Designing a minibinder for a GlxA family transcriptional regulator

The target is a GlxA family transcriptional regulator from Pseudomonadota, possibly just one domain of it.

Target sequence: MLYLIGRFAGADTARRIAKIYLIEPHSDGQLSYASLTSGRQHEDQLIADAQVWAAQNYDTPSPVAAMAELTRLTERGFHRRFKKATGQAPADYVQTLRVEEAKQLLETTGMPIDDIAAEVGYSEPSSFRAAFRKRVGISASSYRKKWRALAPVAY

Starting binder sequence: SEELVEEFLEQVREILEEAIEQVREVIEEAREKGGEEEAERKIAMILRRAALAVGLELNHFVTLYRAAQ

Computed backbone of the complex, before any changes:
Amino acid sequence: MLYLIGRFAGADTARRIAKIYLIEPHSDGQLSYASLTSGRQHEDQLIADAQVWAAQNYDTPSPVAAMAELTRLTERGFHRRFKKATGQAPADYVQTLRVEEAKQLLETTGMPIDDIAAEVGYSEPSSFRAAFRKRVGISASSYRKKWRALAPVAY
Amino acid sequence: SEELVEEFLEQVREILEEAIEQVREVIEEAREKGGEEEAERKIAMILRRAALAVGLELNHFVTLYRAAQ
Repeated sequence: MLYLIGRFAGADTARRIAKIYLIEPHSDGQLSYASLTSGRQHEDQLIADAQVWAAQNYDTPSPVAAMAELTRLTERGFHRRFKKATGQAPADYVQTLRVEEAKQLLETTGMPIDDIAAEVGYSEPSSFRAAFRKRVGISASSYRKKWRALAPVAY
Repeated sequence: SEELVEEFLEQVREILEEAIEQVREVIEEAREKGGEEEAERKIAMILRRAALAVGLELNHFVTLYRAAQ
């Protein structure tokens, strides 16, 4: 809990963050991590930087434009280079990040589904519902119900 | 190489320092305004984002390190 208070060293801080991540009792937390980090291996440093930025900023407006700006590429050039490196269009990559965070919120909170949509960066709830069903295969509501049937109360 | 390791560790440090600062801000806001449940949710989100970012850096580092062998 308080390792962030009074801690300064990067190595100790990194170990504590990793420990908290591994201890969290989310059944698919490591699966989500592996899914997002086990994507196509590549050596393009600019695209790797964009992926790291997106991991922490997917919920902002126009994230693909921001990623392109970070790399100092045109949006068209960025799209081509990102897809070459990762096998995915940048917009699809961002939607994957948003949906994975939405799964965490559905599992760990009672937030209304439309509030989850806004929290992960969708301006319209219908866009979120479509993206979630497309990527997960069931509605956000059904996902939450299925998860609650499996998860222990002492979460 | 040593340069790859040093760059990786610096990137991880930057991610974690930013996450720690964001967590401090959430805690301070909760002390002023309440909302402990909201604060816990935000902290968990910050830590998930930091963990994902570190994992992406690690995966890229491993890729570059193996390519340099």

Every structure here is computed, and every verdict on binding is a prediction drawn from those structures, not a measurement.

Round 1. Binder residue A67, late in the second helix, only grazes the target's E43. Does the A67P variant bind less well than the running best, our starting design?

Prediction: Yes, less well. Proline makes no lasting contact, the binder shifts, and its L56 loses the target's T37. Proline lacks the backbone NH that a helix uses for hydrogen bonding, so it probably distorts this end. We keep alanine.

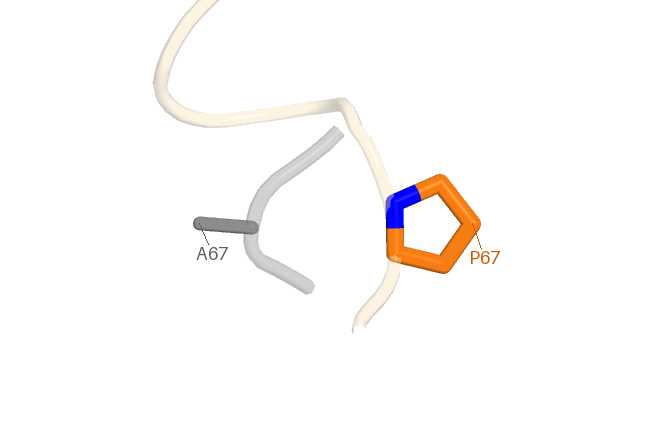
A67P, with the old binder laid onto the new pose and no target residue near enough to draw; close-ups show old side chains in gray, new ones in orange and target residues in blue. In every panel, a dashed line is a polar contact in that particular model; the text follows the consensus of the predictions, so the two can differ.

Round 2. A53, in the binder's second helix, rests against the target's Q56. Compared with the running best, does A53I improve binding?

Prediction: No, binding declines sharply. Isoleucine touches the target's V52, A55 and Q56, but the pose moves. Although binder T63 gains target E43, binder E57 loses V52 and binder H60 loses its packing against H42 and A48. The space seems too tight for a larger side chain, so alanine stays.

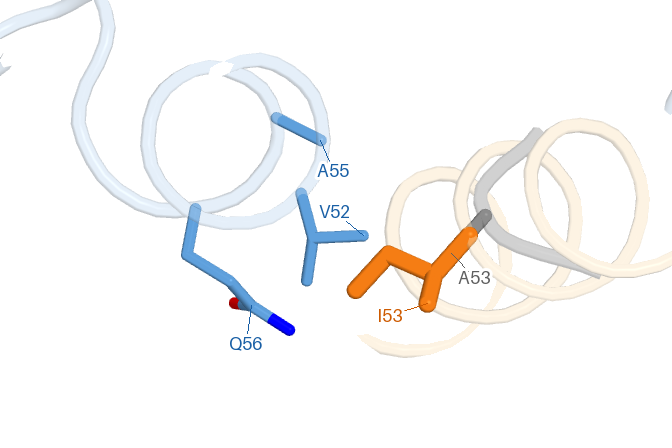
A53I beside target residues V52, A55 and Q56.

Round 3. Further along that helix, the binder's N59 hydrogen-bonds to the backbone of T37 in a target loop. How would you characterise the binding outcome of N59R?

Prediction: Greatly impaired binding. Arginine lies against T37 without the hydrogen bond, and as the binder shifts, its R49 loses a bond to the target's Q56 backbone. Arginine may be too long to sit beside this loop without displacing the helix. We keep asparagine.

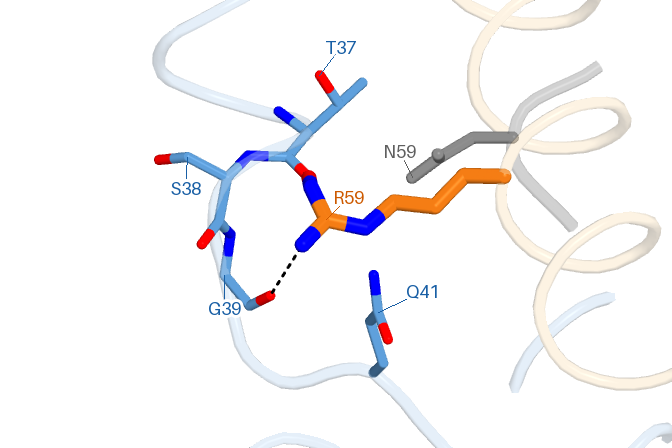
N59R beside target residues T37, S38, G39 and Q41.

Round 4. R49, in the binder's second helix, lies against the target's Q56 and Y58, hydrogen-bonds to Y58 and the Q56 backbone, and forms a salt bridge with D59. If you tried R49F, what would you anticipate for binding?

Prediction: A steep decline. The variant cannot be placed reliably on the target. Phenylalanine's side chain has neither a charge nor a hydrogen-bond donor, which probably leaves this polar patch unsatisfied. The substitution is dropped.

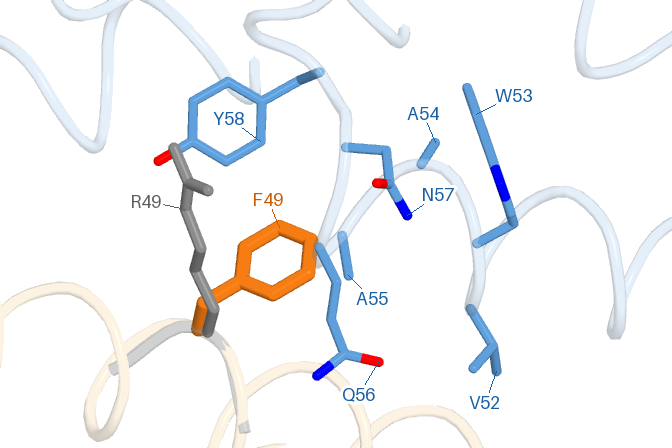
R49F laid onto the earlier design's pose, with target residues V52 through Y58.

Round 5. The binder's T63, toward the end of the second helix, touches H42 in a target loop. Does the T63I variant bind less well than the running best?

Prediction: Yes, less well. Isoleucine meets the target's Q41 instead of H42, and binder N59 adds contact with T37. A larger, wholly nonpolar group may suit this polar loop poorly, though the contacts alone do not settle the cause. Threonine stays.

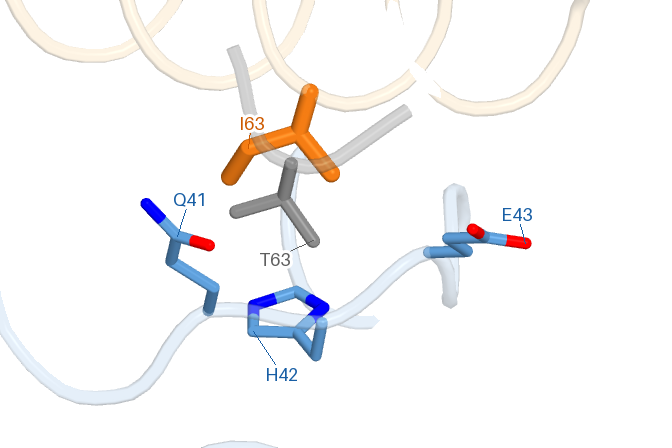
T63I beside target residues Q41, H42 and E43.

Round 6. Earlier in the same helix, the binder's R41 lies across the target's L105, T109 and M111 and forms a salt bridge with E119. Does R41K improve binding over the running best?

Prediction: No, binding declines. The pose shifts, and lysine retains only T109. Charge alone appears insufficient here: arginine's longer reach and flat guanidinium group probably let it cover the nonpolar patch while pairing with E119. We keep arginine.

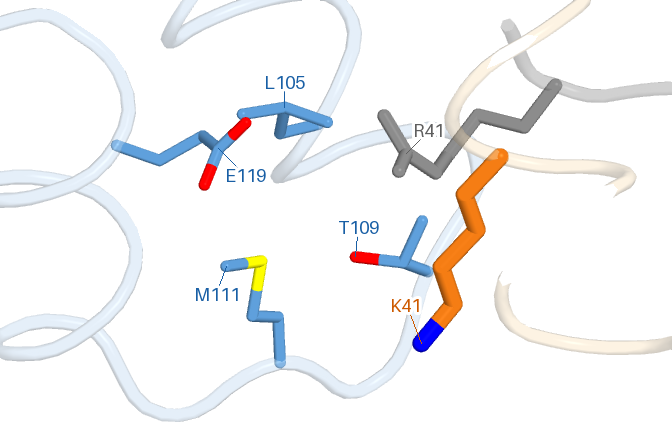
R41K beside target residues L105, T109, M111 and E119.

Round 7. The binder's L56, in the second helix, nestles against the target's T37, Q51 and V52. How would you describe binding after L56Y?

Prediction: Severely impaired. No dependable bound arrangement emerges. Leucine sits in the middle of the binding face, where a long, rigid ring with a polar tip probably cannot fit. Leucine stays.

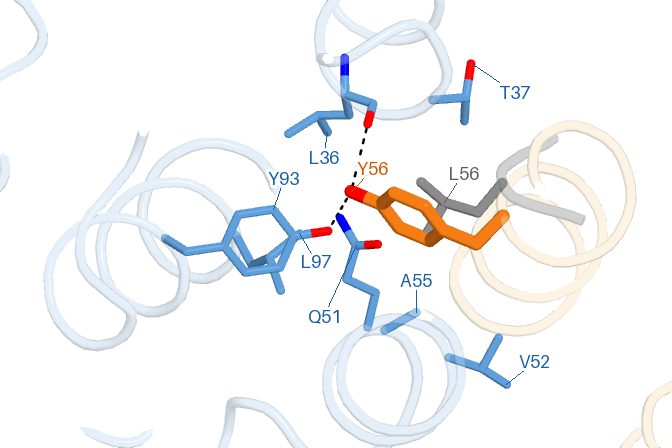
L56Y among target residues L36, T37, Q51, V52, A55, Y93 and L97.

Round 8. R24, in the binder's first helix, has no lasting contact with the target. What would you expect for binding if you tried R24E?

Prediction: Essentially no change. Glutamate makes no steady contact either, which likely explains why reversing the charge is tolerated. The pose shifts, bringing binder L9 against target F8 and binder L16 against target I5, without a clear benefit. The substitution is not kept.

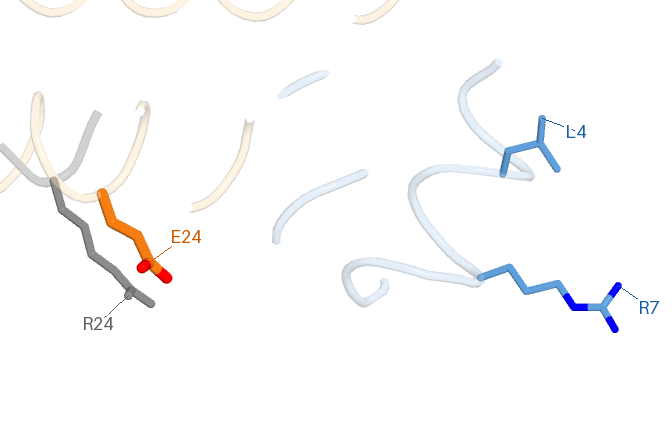
R24E with target residues L4 and R7.

Round 9. The binder's A51 lies in the second helix but does not consistently touch the target. Does the A51Y variant bind less well than the running best?

Prediction: No, about as well. Tyrosine reaches the target's Y21 and the pose adjusts. There seems to be room for a ring here, but an added contact need not bring an advantage. We stay with alanine.

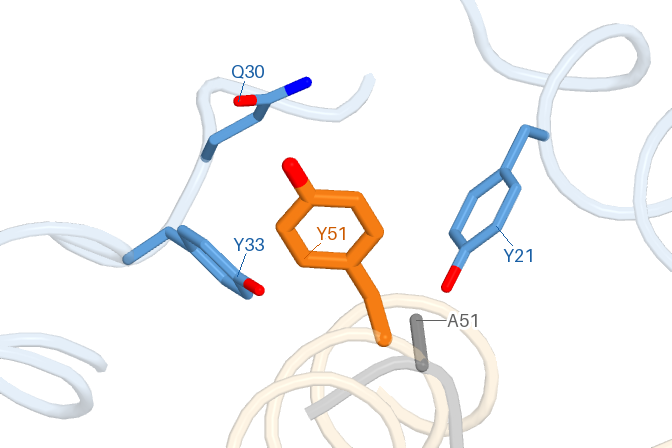
A51Y with target residues Y21, Q30 and Y33.

Round 10. Next door, the binder's A50 just brushes the target's Q56. Compared with the running best, does A50T improve binding?

Prediction: Yes, binding improves. Threonine has no steady contact with the target, the pose shifts, and binder N59 loses its hydrogen bond to the target's T37 backbone. These contacts do not explain the gain; perhaps the helix settles more favorably as a whole. A50T is carried forward in the new running best.

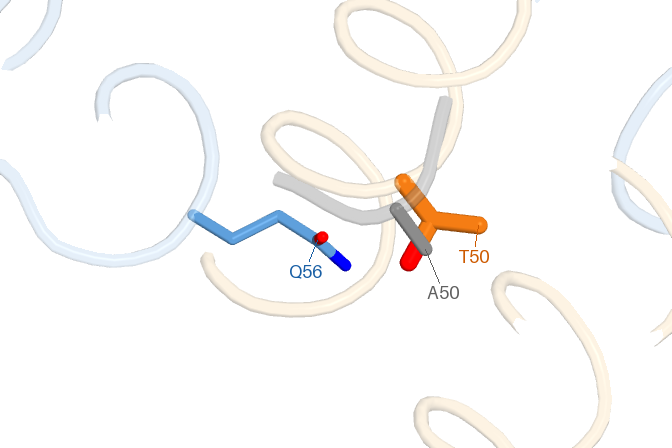
A50T beside target residue Q56.

Round 11. R48, in the binder's second helix, forms a salt bridge with E101 and leans on Q104, both in a target helix. How would you characterise the binding outcome of R48L?

Prediction: Greatly impaired binding. The model finds no convincing way to seat this variant. Leucine is shorter and uncharged, so it cannot pair with E101, which suggests that this salt bridge helps anchor the binder. Arginine stays.

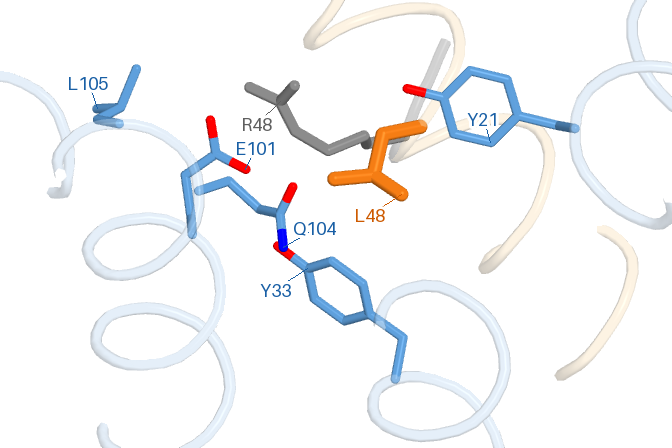
R48L laid onto the earlier design's pose, with target residues Y21, Y33, E101, Q104 and L105.

Round 12. R31, in the binder's first helix, makes no persistent contact with the target. If you tried R31S, what would you anticipate for binding?

Prediction: Essentially no change. The pose moves, but serine has no regular partner either. This side chain probably contributes little to the interface, and the running best stands.

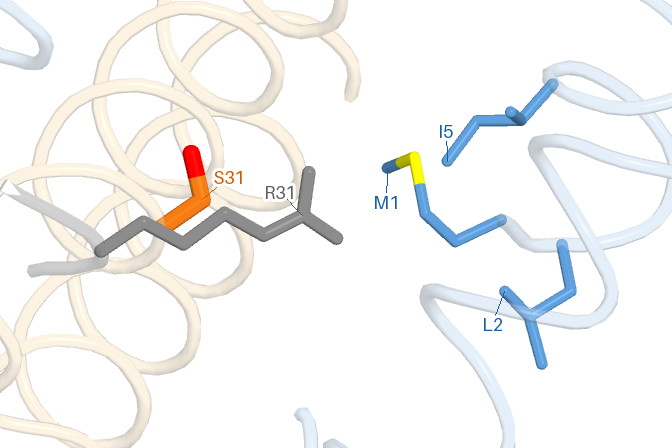
R31S with target residues M1, L2 and I5.

Round 13. Recall that the binder's R49 engages the target's Q56 and Y58 and pairs with D59. Does the R49N variant bind less well than the running best?

Prediction: Yes, far less well. As with phenylalanine, no trustworthy placement is found. Asparagine can donate hydrogen bonds, but it is short and neutral. Polarity alone seems inadequate, and the site probably needs reach, positive charge or both. The substitution is dropped.

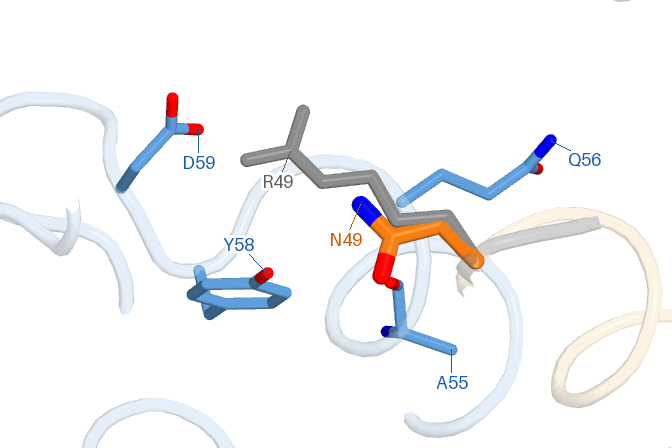
R49N laid onto the earlier design's pose, with target residues A55, Q56, Y58 and D59.

Round 14. The binder's A53 still sits against Q56 in a target helix. Does A53Y improve binding over the running best?

Prediction: No, binding declines sharply. The variant has no well-defined position on the target. Together with isoleucine, this suggests that the two helices approach too closely here for bulk, whether branched or aromatic. We keep alanine.

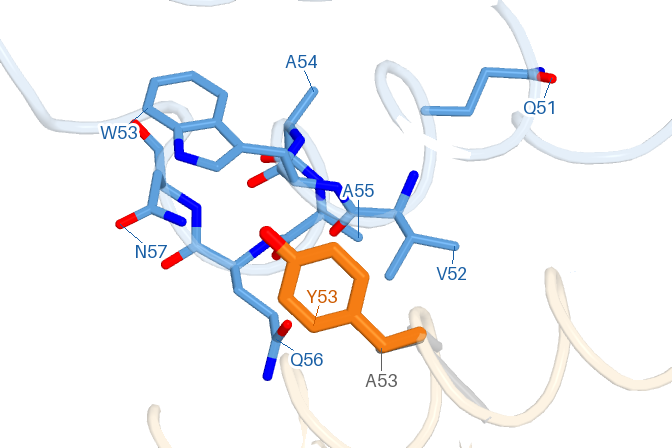
A53Y laid onto the earlier design's pose, with target residues Q51 through N57.

Round 15. L64, late in the binder's second helix, rests on E43 in a target loop. How would you describe binding after L64Y?

Prediction: Impaired. Tyrosine only skims E43, and the binder shifts. A new hydrogen bond from binder T63 to target Q41 does not appear to compensate. Leucine's more compact shape probably fits better against the glutamate's carbon chain, so it stays.

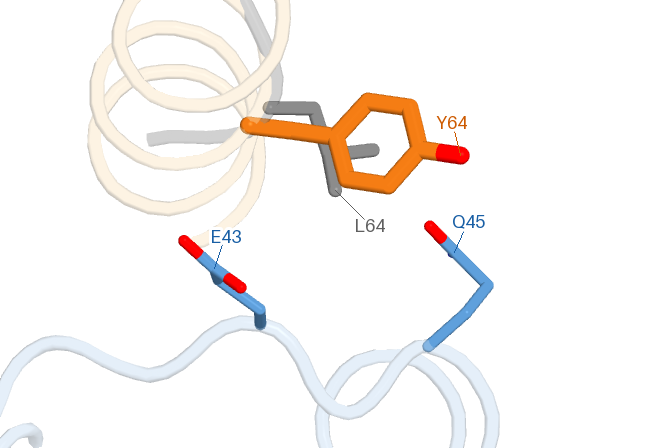
L64Y beside target residues E43 and Q45.

Round 16. The binder's R49 touches the target's Q56 and Y58, with hydrogen bonds to both and a salt bridge to D59. What would you expect for binding if you tried R49K?

Prediction: An improvement. Lysine gives up the hydrogen bond to Y58 but preserves the rest, and binder M45 now meets the target's Y58, D59 and E119. Unlike phenylalanine or asparagine, lysine supplies both reach and positive charge, and its slimmer tip may let the methionine settle in. R49K joins A50T in the running best.

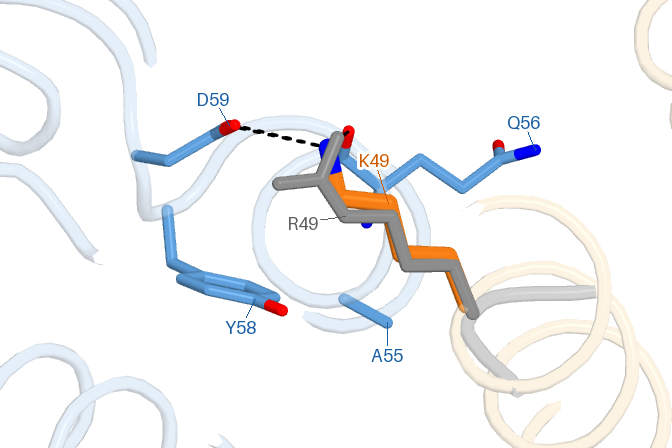
R49K, with the old binder laid onto the new pose, beside target residues A55, Q56, Y58 and D59.

Round 17. H60, in the binder's second helix, contacts the target's H42, E43, Q45 and A48, hydrogen-bonding to Q45 and the H42 backbone. Does the H60F variant bind less well than the running best?

Prediction: No, about as well. Phenylalanine loses the hydrogen bonds but touches the same residues and adds the target's D44. The pose shifts, and binder M45 loses target E119. A ring that fills this spot may matter more than its polar bonds. Histidine is retained.

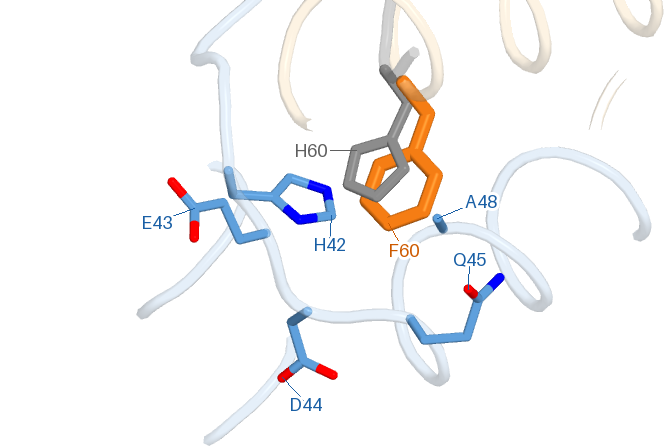
H60F among target residues H42, E43, D44, Q45 and A48.

The overall best design is therefore R49K/A50T. It is predicted to bind far better than the starting design, with a confidently modelled interface.

Final binder sequence: SEELVEEFLEQVREILEEAIEQVREVIEEAREKGGEEEAERKIAMILRKTALAVGLELNHFVTLYRAAQ

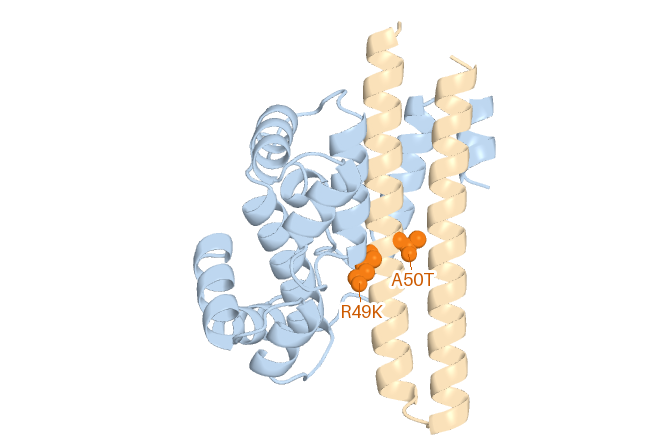
The final complex, with the target in pale blue, the binder in pale orange and the side chains that differ from the start as orange spheres.

So what does this target want? The predictions favor a binder whose second helix carries the interface, beginning with long, positively charged side chains. R41 pairs with the target's E119 while covering T109 and M111, R48 pairs with the target's E101, and K49 with its D59, while binder M45 lies against the same acidic region. The choice of base matters: arginine is preferred at binder position 41 and lysine at 49.

Further along the binder, the predictions favor a close fit: a small alanine at 53 against the target's Q56, and leucine at 56 against its Q51 and V52. Binder L52, never varied, touches the target's L36 and A55. Facing the target loop from Q41 to D44, the binder fares best with asparagine at 59, which ends up hydrogen-bonded to Q41, a histidine or phenylalanine ring at 60, threonine at 63 and leucine at 64. Threonine is also favored at 50, for reasons the contacts leave open.

The predictions argue against neutral replacements at binder positions 48 and 49, added bulk at 53, 56, 59, 63 or 64, and proline at 67. The substitutions tried at 24, 31 and 51 make little difference to computed binding.